The target is a putative L-lactate dehydrogenase operon regulatory protein from Acinetobacter.

Target sequence: MQEARTILEEGSAWYAAQRATKEDLALIRKYYDQISYFQSLGDDEQASLADAKFHLAIAEASHNLVLIQMMRGVFDLLQFNVLLGRRKVYSETHRFDQLHDQHFRVMDAIERHDPDAARDAVCGHIEFVVQQVRMIDEEEARRQRASRLNRI

Starting minibinder: SKEEAFEKFEEALKKLQKNYEQTVEIIESGENGDNTSETVKFFVKVSRLLFASLFESFEDSLNQ

Predicted structure:
């Protein structure tokens, strides 16, 4: 999934930096602000949904019909919890601060109409997410092994 | 449960297949205005990754 996100979102951000209207930029910023709002309330589910809407708003701002449609497909998968099993990334405060800085850099590059910066910011963001998910999975695997040993 | 995992997988698969079909319609319509050959190459690459991700997620759910 993360490789598909990288390809789709890099292209989306690159086109969005060139094609976003004022209305598109306002919507991107709205969902950016909603991520931190719901995080401050401890509502990880709504923060995750706002994050998904942020990335979809960037795809909409690309005005590339193929990118928009394929990003909608990614969003649909998230709604079936196939992709949302990784919501634990948002529950840790220091990871959230890093993610939020990354979201700001993406949004800022789009607002500045800098396609290469927008693409690079998205790439770095997705790579960070992949690394964090891997670390969380390794931590859970270690905990599960320890739990089995304690039952004996 | 395994039954729950199969049901979730079947639902997700149907949605991804529908999205695939809708994307093909957009490409065939020419409405996007892009180079069709490059768009098809891009579409195939991303579609393979999306389907692979769905199958990987399903395998993970069966191992839990």
């Amino acid at each position: 999934m993360q490789e598909a996100r990288t390809i789709l979102e890099e292209g989306s951000a690159w086109y969005a930096a060139q094609r976003a209207t004022k209305e598109d930029l306002a919507l991107i910023r709205k969902y950016y602000d909603q991520i931190s709002y719901f995080q401050s309330l401890g509502d990880d589910e709504q923060a995750s949904l706002a994050d998904a809407k942020f990335h979809l708003a960037i795809a909409e701002a690309s005005h590339n019909l193929v990118l928009i449609q394929m990003m909608r497909g990614v969003f649909d998968l998230l709604q079936f919890n196939v992709l949302l099993g990784r919501r634990k990334v948002y529950s840790e405060t220091h990871r959230f601060d890093q993610l939020h800085d990354q979201h700001f850099r993406v949004m800022d590059a789009i607002e500045r109409h800098d396609p290469d910066a927008a693409r690079d910011a998205v790439c770095g963001h997705i790579e960070f997410v992949v690394q964090q998910v891997r670390m969380i999975d390794e931590e859970e695997a270690r905990r599960q092994r320890a739990s089995r040993l304690n039952r004996i | 449960s395994k039954e729950e995992a199969f049901e979730k997988f079947e639902e997700a698969l149907k949605k991804l297949q529908k999205n695939y079909e809708q994307t093909v319609e957009i490409i065939e319509s020419g409405e996007n205005g892009d180079n069709t050959s490059e768009t098809v190459k891009f579409f195939v690459k991303v579609s393979r990754l999306l389907f692979a991700s769905l199958f990987e997620s399903f395998e993970d759910s069966l191992n839990q």

All structures and outcomes here are computed rather than measured, with each effect judged by comparing how a structure prediction model rates the interfaces.

## Round 1

What does L50S do in the binder's second helix?

It makes the design far less likely to bind, by the model. Leu50 rests against the target's Met1 and Ala4, and with serine the binder cannot be placed reliably. A small polar side chain probably leaves this hydrophobic patch unfilled.

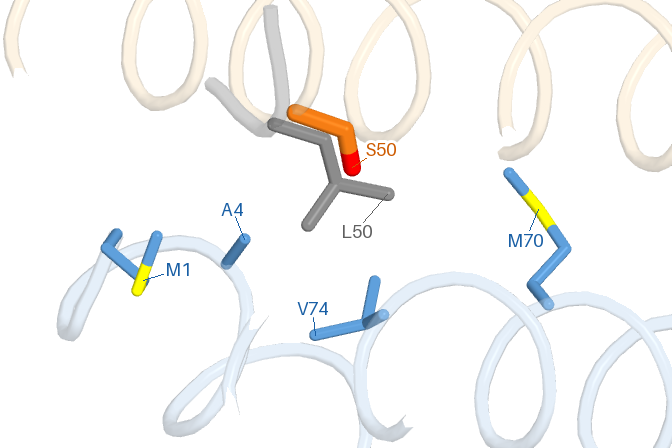
L50S near target Met1, Ala4, Met70 and Val74, with the old side chain gray, the new one orange and target residues blue. These views use one predicted model apiece and draw its polar contacts as dashes; the description keeps to bonds found in a majority of the models.

## Round 2

How does L16M+N19D+S47R fare?

The model rates binding as much less likely and finds no dependable arrangement. Binder Asn19 originally hydrogen-bonds to the backbone of target Gln69, while Leu16 and Ser47 graze the target's Leu77 and Met70. Aspartate lacks asparagine's hydrogen-bond donor, and arginine brings charge near a methionine, but no single mutation can be blamed.

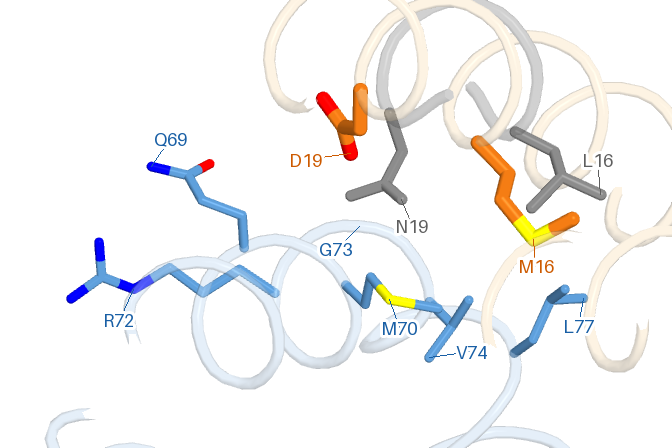
N19D and L16M beside target Gln69, Met70, Gly73 and Leu77.

## Round 3

What follows from K15L+S47V+S57Y?

This variant is predicted to be less likely to bind. Binder Lys15 lies against target Phe80, which Leu15 only brushes. Val47, like serine, hardly reaches target Met70. Tyr57 makes fuller contact with target Val82, but binder Val46 loses target Ile7, and the losses may outweigh the gain.

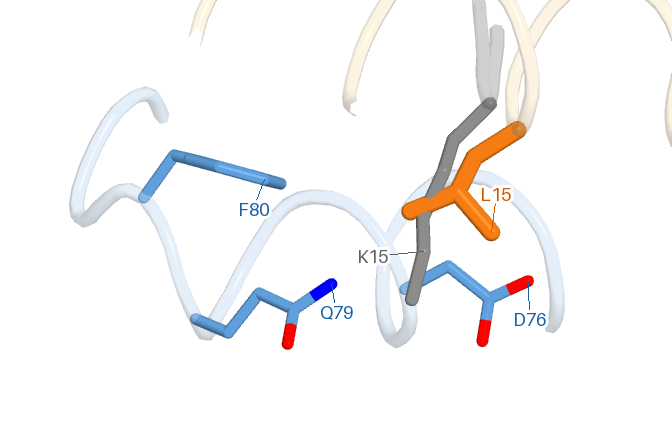
K15L with target Asp76, Gln79 and Phe80.

## Round 4

What about N19H alone?

By the model, binding becomes less likely. Histidine hydrogen-bonds to target Gln69 and Asp76 and contacts target Arg72 and Gly73. However, the bond to the target backbone goes, and binder Thr23 loses target Met70. The larger ring may disturb the helix's fit despite its added contacts.

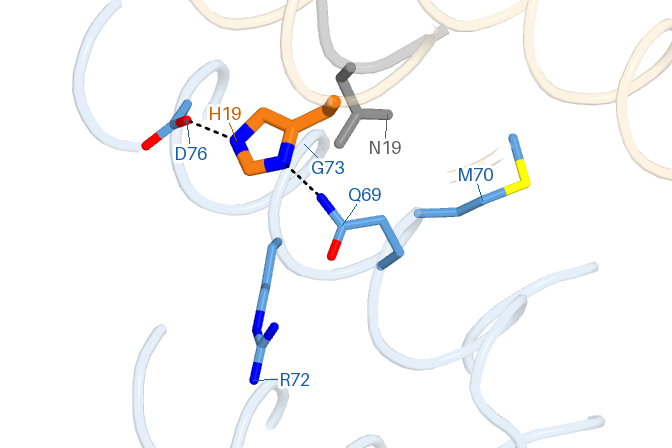
N19H among target Gln69, Arg72, Gly73 and Asp76.

## Round 5

Where does Y20R+N32F+E38F+D60E leave the design?

It ends up less likely to bind, in the model's view. In the binder's loop, Asn32 hydrogen-bonds to target Asn64 and the backbone of target Leu65. Phenylalanine covers the same patch without either bond, and binder Asp34 also loses its bond to Asn64. These losses plausibly outweigh Glu60's new salt bridges to target Arg86 and Arg87. Binder positions 20 and 38 make no lasting contact.

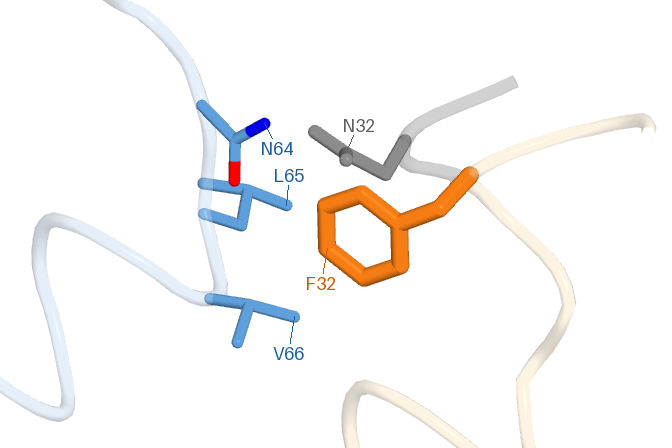
N32F against target Asn64, Leu65 and Val66.

## Round 6

How does the second helix take F43R+K45R+L49Y?

Predicted binding is far less likely, and no trustworthy complex emerges. In the current lead, Phe43 meets target Met70, Lys45 meets target Ile7, and Leu49 meets target Glu3 and Ala4. Charge replacing phenylalanine, or a bulky ring replacing leucine, could upset this largely nonpolar fit.

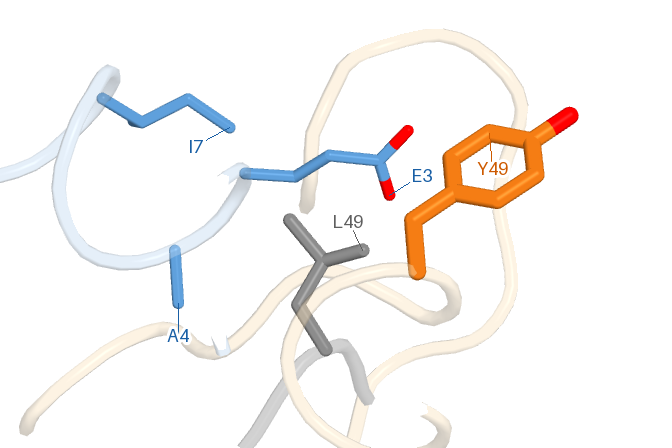
L49Y laid onto the earlier design's pose, near target Glu3, Ala4 and Ile7.

## Round 7

What is the effect of N19D+E31W+S57F?

The design is much less likely to bind, according to the model, which cannot settle its position. Binder Glu31 and Ser57 only skim target Leu65 and Val82 beforehand. As in round 2, losing Asn19's bond to the target backbone is a suspect, though the two large aromatics could also interfere.

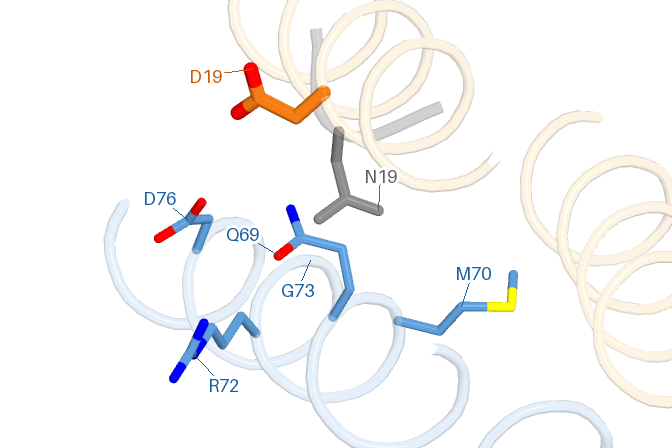
N19D overlaid on the earlier pose, with target Gln69, Gly73 and Asp76.

## Round 8

What happens with K8L in the first helix?

The model judges it more likely to bind, and it becomes the current lead. Lys8 has no stable partner on the target, whereas leucine settles against target Phe80 and Leu83, probably a good hydrophobic match.

Elsewhere, binder Leu50 gains target Leu77, Ser57 hydrogen-bonds to target Asn81, and Asp60 forms a salt bridge with target Arg86. Binder Asn19 and Val46 lose touch with target Gly73 and Ile7, respectively.

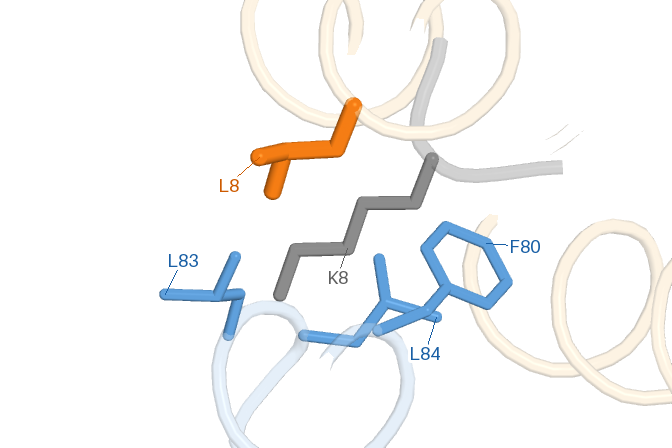
K8L beside target Phe80, Leu83 and Leu84.

## Round 9

How does F9V+N19H+N32L+L49S compare with the current lead?

It is far less likely to bind, by the model, and its placement is uncertain. Binder Phe9, against target Phe80, and Leu49, against target Glu3 and Ala4, both shrink. The two asparagines that bond to the target's backbone are also replaced, so several anchors may fail together.

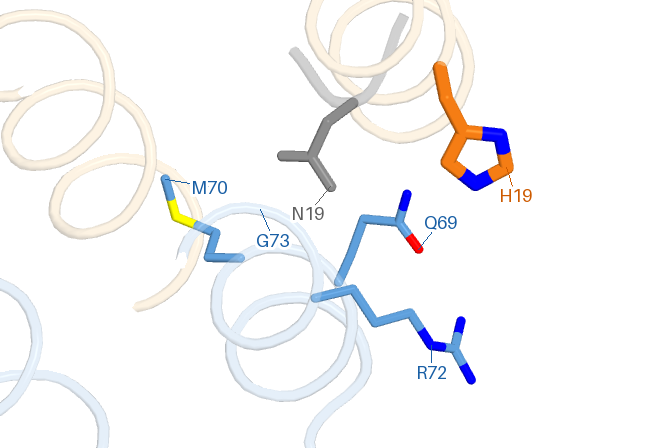
N19H superimposed on the earlier pose, near target Gln69, Met70, Arg72 and Gly73.

## Round 10

What comes of I27F+F43L+L54A+D60P?

The computed likelihood of binding drops sharply, leaving no credible complex. Alanine probably cannot replace binder Leu54 against target Leu77 and Phe80. Proline removes the charge paired with target Arg86 and may distort the helix. The mutations at binder Ile27 and Phe43, near target Val66 and Met70, could contribute too.

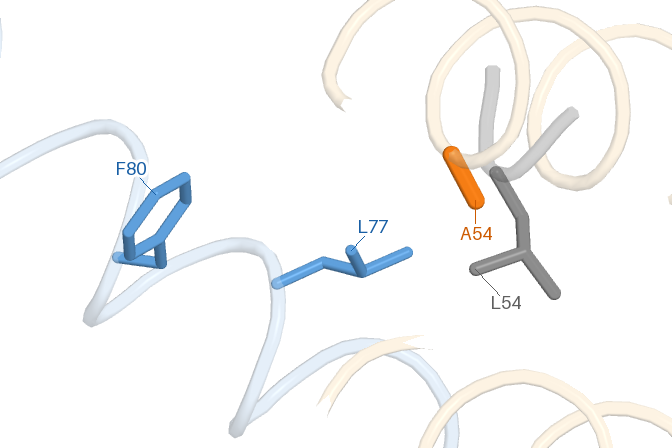
L54A with target Leu77 and Phe80.

## Round 11

What does T36I+F55Y+D60E change?

Binding is more likely, by the model, so all three mutations are carried forward. Binder positions 36 and 55 have no consistent target contact before or after, and Glu60 keeps aspartate's salt bridge to target Arg86. Binder Thr39 and Leu50 even lose target Val66 and Val74. The contacts do not explain this gain.

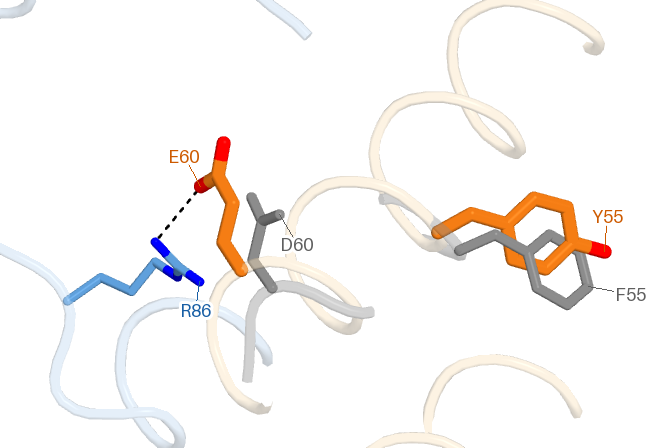
D60E and F55Y, shown with target Arg86.

## Round 12

How does the design respond to L8E+V24K+E31D+E60D?

Its modelled chance of binding falls. Binder Glu8 gives up target Phe80 and Leu83, Asp31 misses target Leu65, and Asp60 no longer pairs with target Arg86. Binder Asn32 loses both hydrogen bonds, while position 24 stays out of contact. A few contacts appear elsewhere, but charge at binder position 8 probably suits the hydrophobic patch poorly.

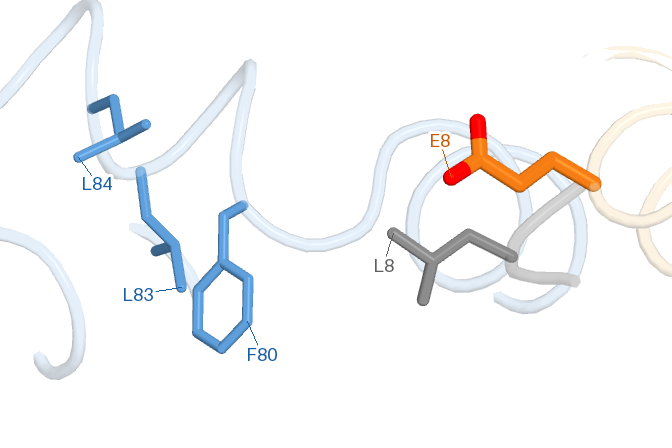
L8E near target Phe80, Leu83 and Leu84.

## Round 13

What does Q22K do?

The model finds it about as likely to bind, and the current lead stays. Lysine remains against target Gln69 without glutamine's hydrogen bond, while binder Thr39 and Leu50 regain target Val66 and Val74. The bond may be dispensable, or offset by those contacts.

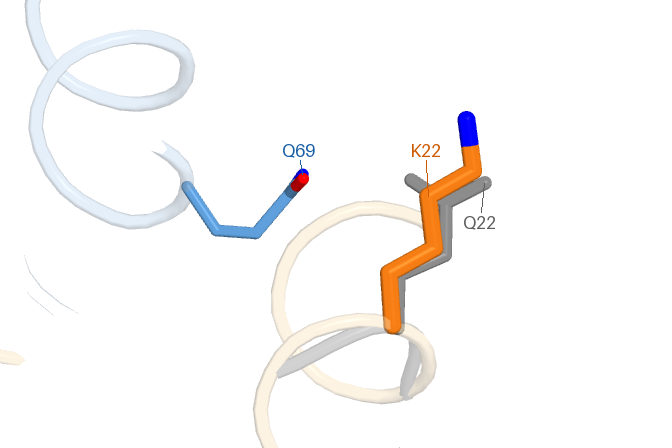
Q22K beside target Gln69.

## Round 14

How does E21R+E28L+T39D+F42I turn out?

This design is predicted to be more likely to bind and takes over as the current lead. Asp39 sits more closely against target Val66 than threonine does, and binder Leu50 recovers target Val74. Phe42 spans the target's Ile7, Leu8, Val66 and Leu67, while Ile42 keeps only Leu67. Binder positions 21 and 28 remain without regular contact. The smaller isoleucine might let the helix seat better, but its effect is not isolated.

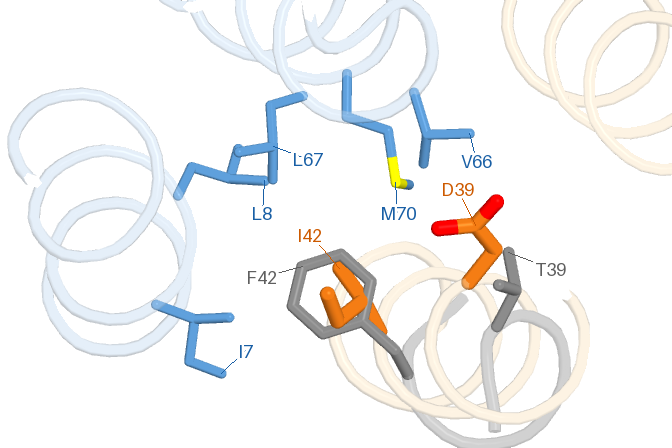
F42I and T39D with target Ile7, Leu8, Val66 and Leu67.

## Round 15

What is the result of S61A?

The predicted likelihood of binding is essentially unchanged, and the current lead keeps Ser61. Either small side chain touches target Leu84, suggesting that the hydroxyl adds little.

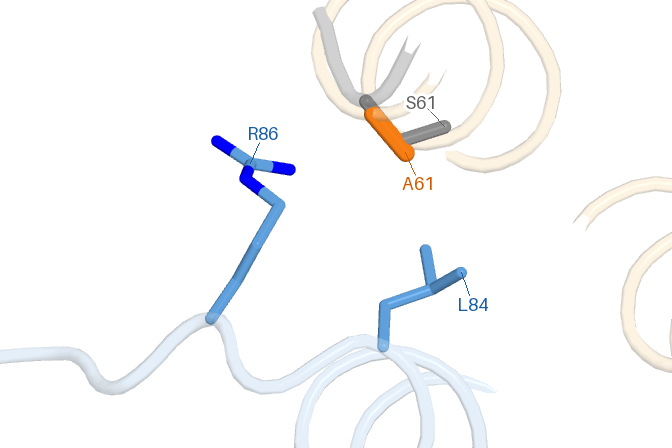
S61A near target Leu84 and Arg86.

## Round 16

What does the model make of L8A+D39N+S53A+S61A?

It rates the variant less likely to bind, so these mutations are dropped. Binder Ala8 retains target Phe80 but misses Leu83, and Ala61 now loses target Leu84. Binder positions 39 and 53 keep their contacts. Since S61A alone makes little difference, shortening binder Leu8 is a plausible but unproven cause.

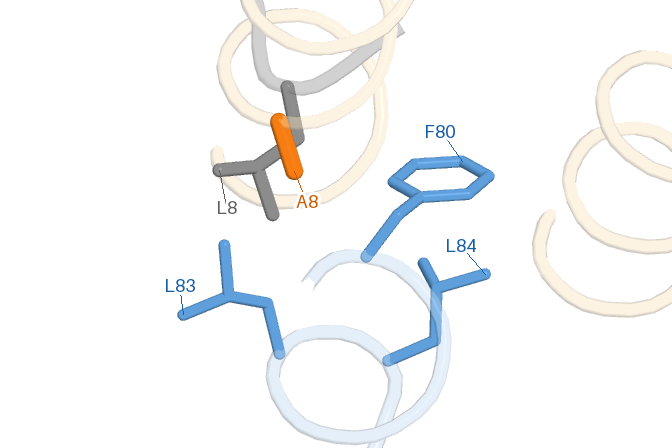
L8A with target Phe80, Leu83 and Leu84.

## What does this target want from a binder?

The best design comes from round 14 and is far more likely to bind than the start, by the model. It carries K8L+E21R+E28L+T36I+T39D+F42I+F55Y+D60E.

Final sequence: SKEEAFELFEEALKKLQKNYRQTVEIILSGENGDNISEDVKIFVKVSRLLFASLYESFEESLNQ

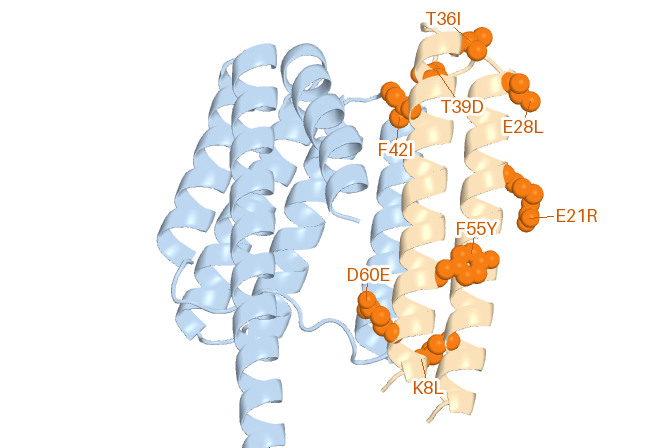
The whole final complex, with the target pale blue, the binder pale orange and side chains that differ from the start as orange spheres.

The predictions favor a broad hydrophobic face across both binder helices. The clearest evidence is for leucine at position 8, against target Phe80 and Leu83, and at position 50, finally against target Gly73, Val74 and Leu77. Combined mutations also suggest keeping binder Phe9, Phe43, Leu49 and Leu54, while position 42 accepts the smaller isoleucine.

Among polar residues, the predictions favor asparagine at binder position 19 and probably 32, both bonding to the target's backbone. An acidic residue at 60 can pair with target Arg86, and binder positions 22 and 61 tolerate lysine and alanine, respectively.

The choices to avoid, by the model, are small or charged side chains at the hydrophobic anchors, and replacements for the two asparagines that give up their backbone hydrogen bonds, even when other contacts are gained.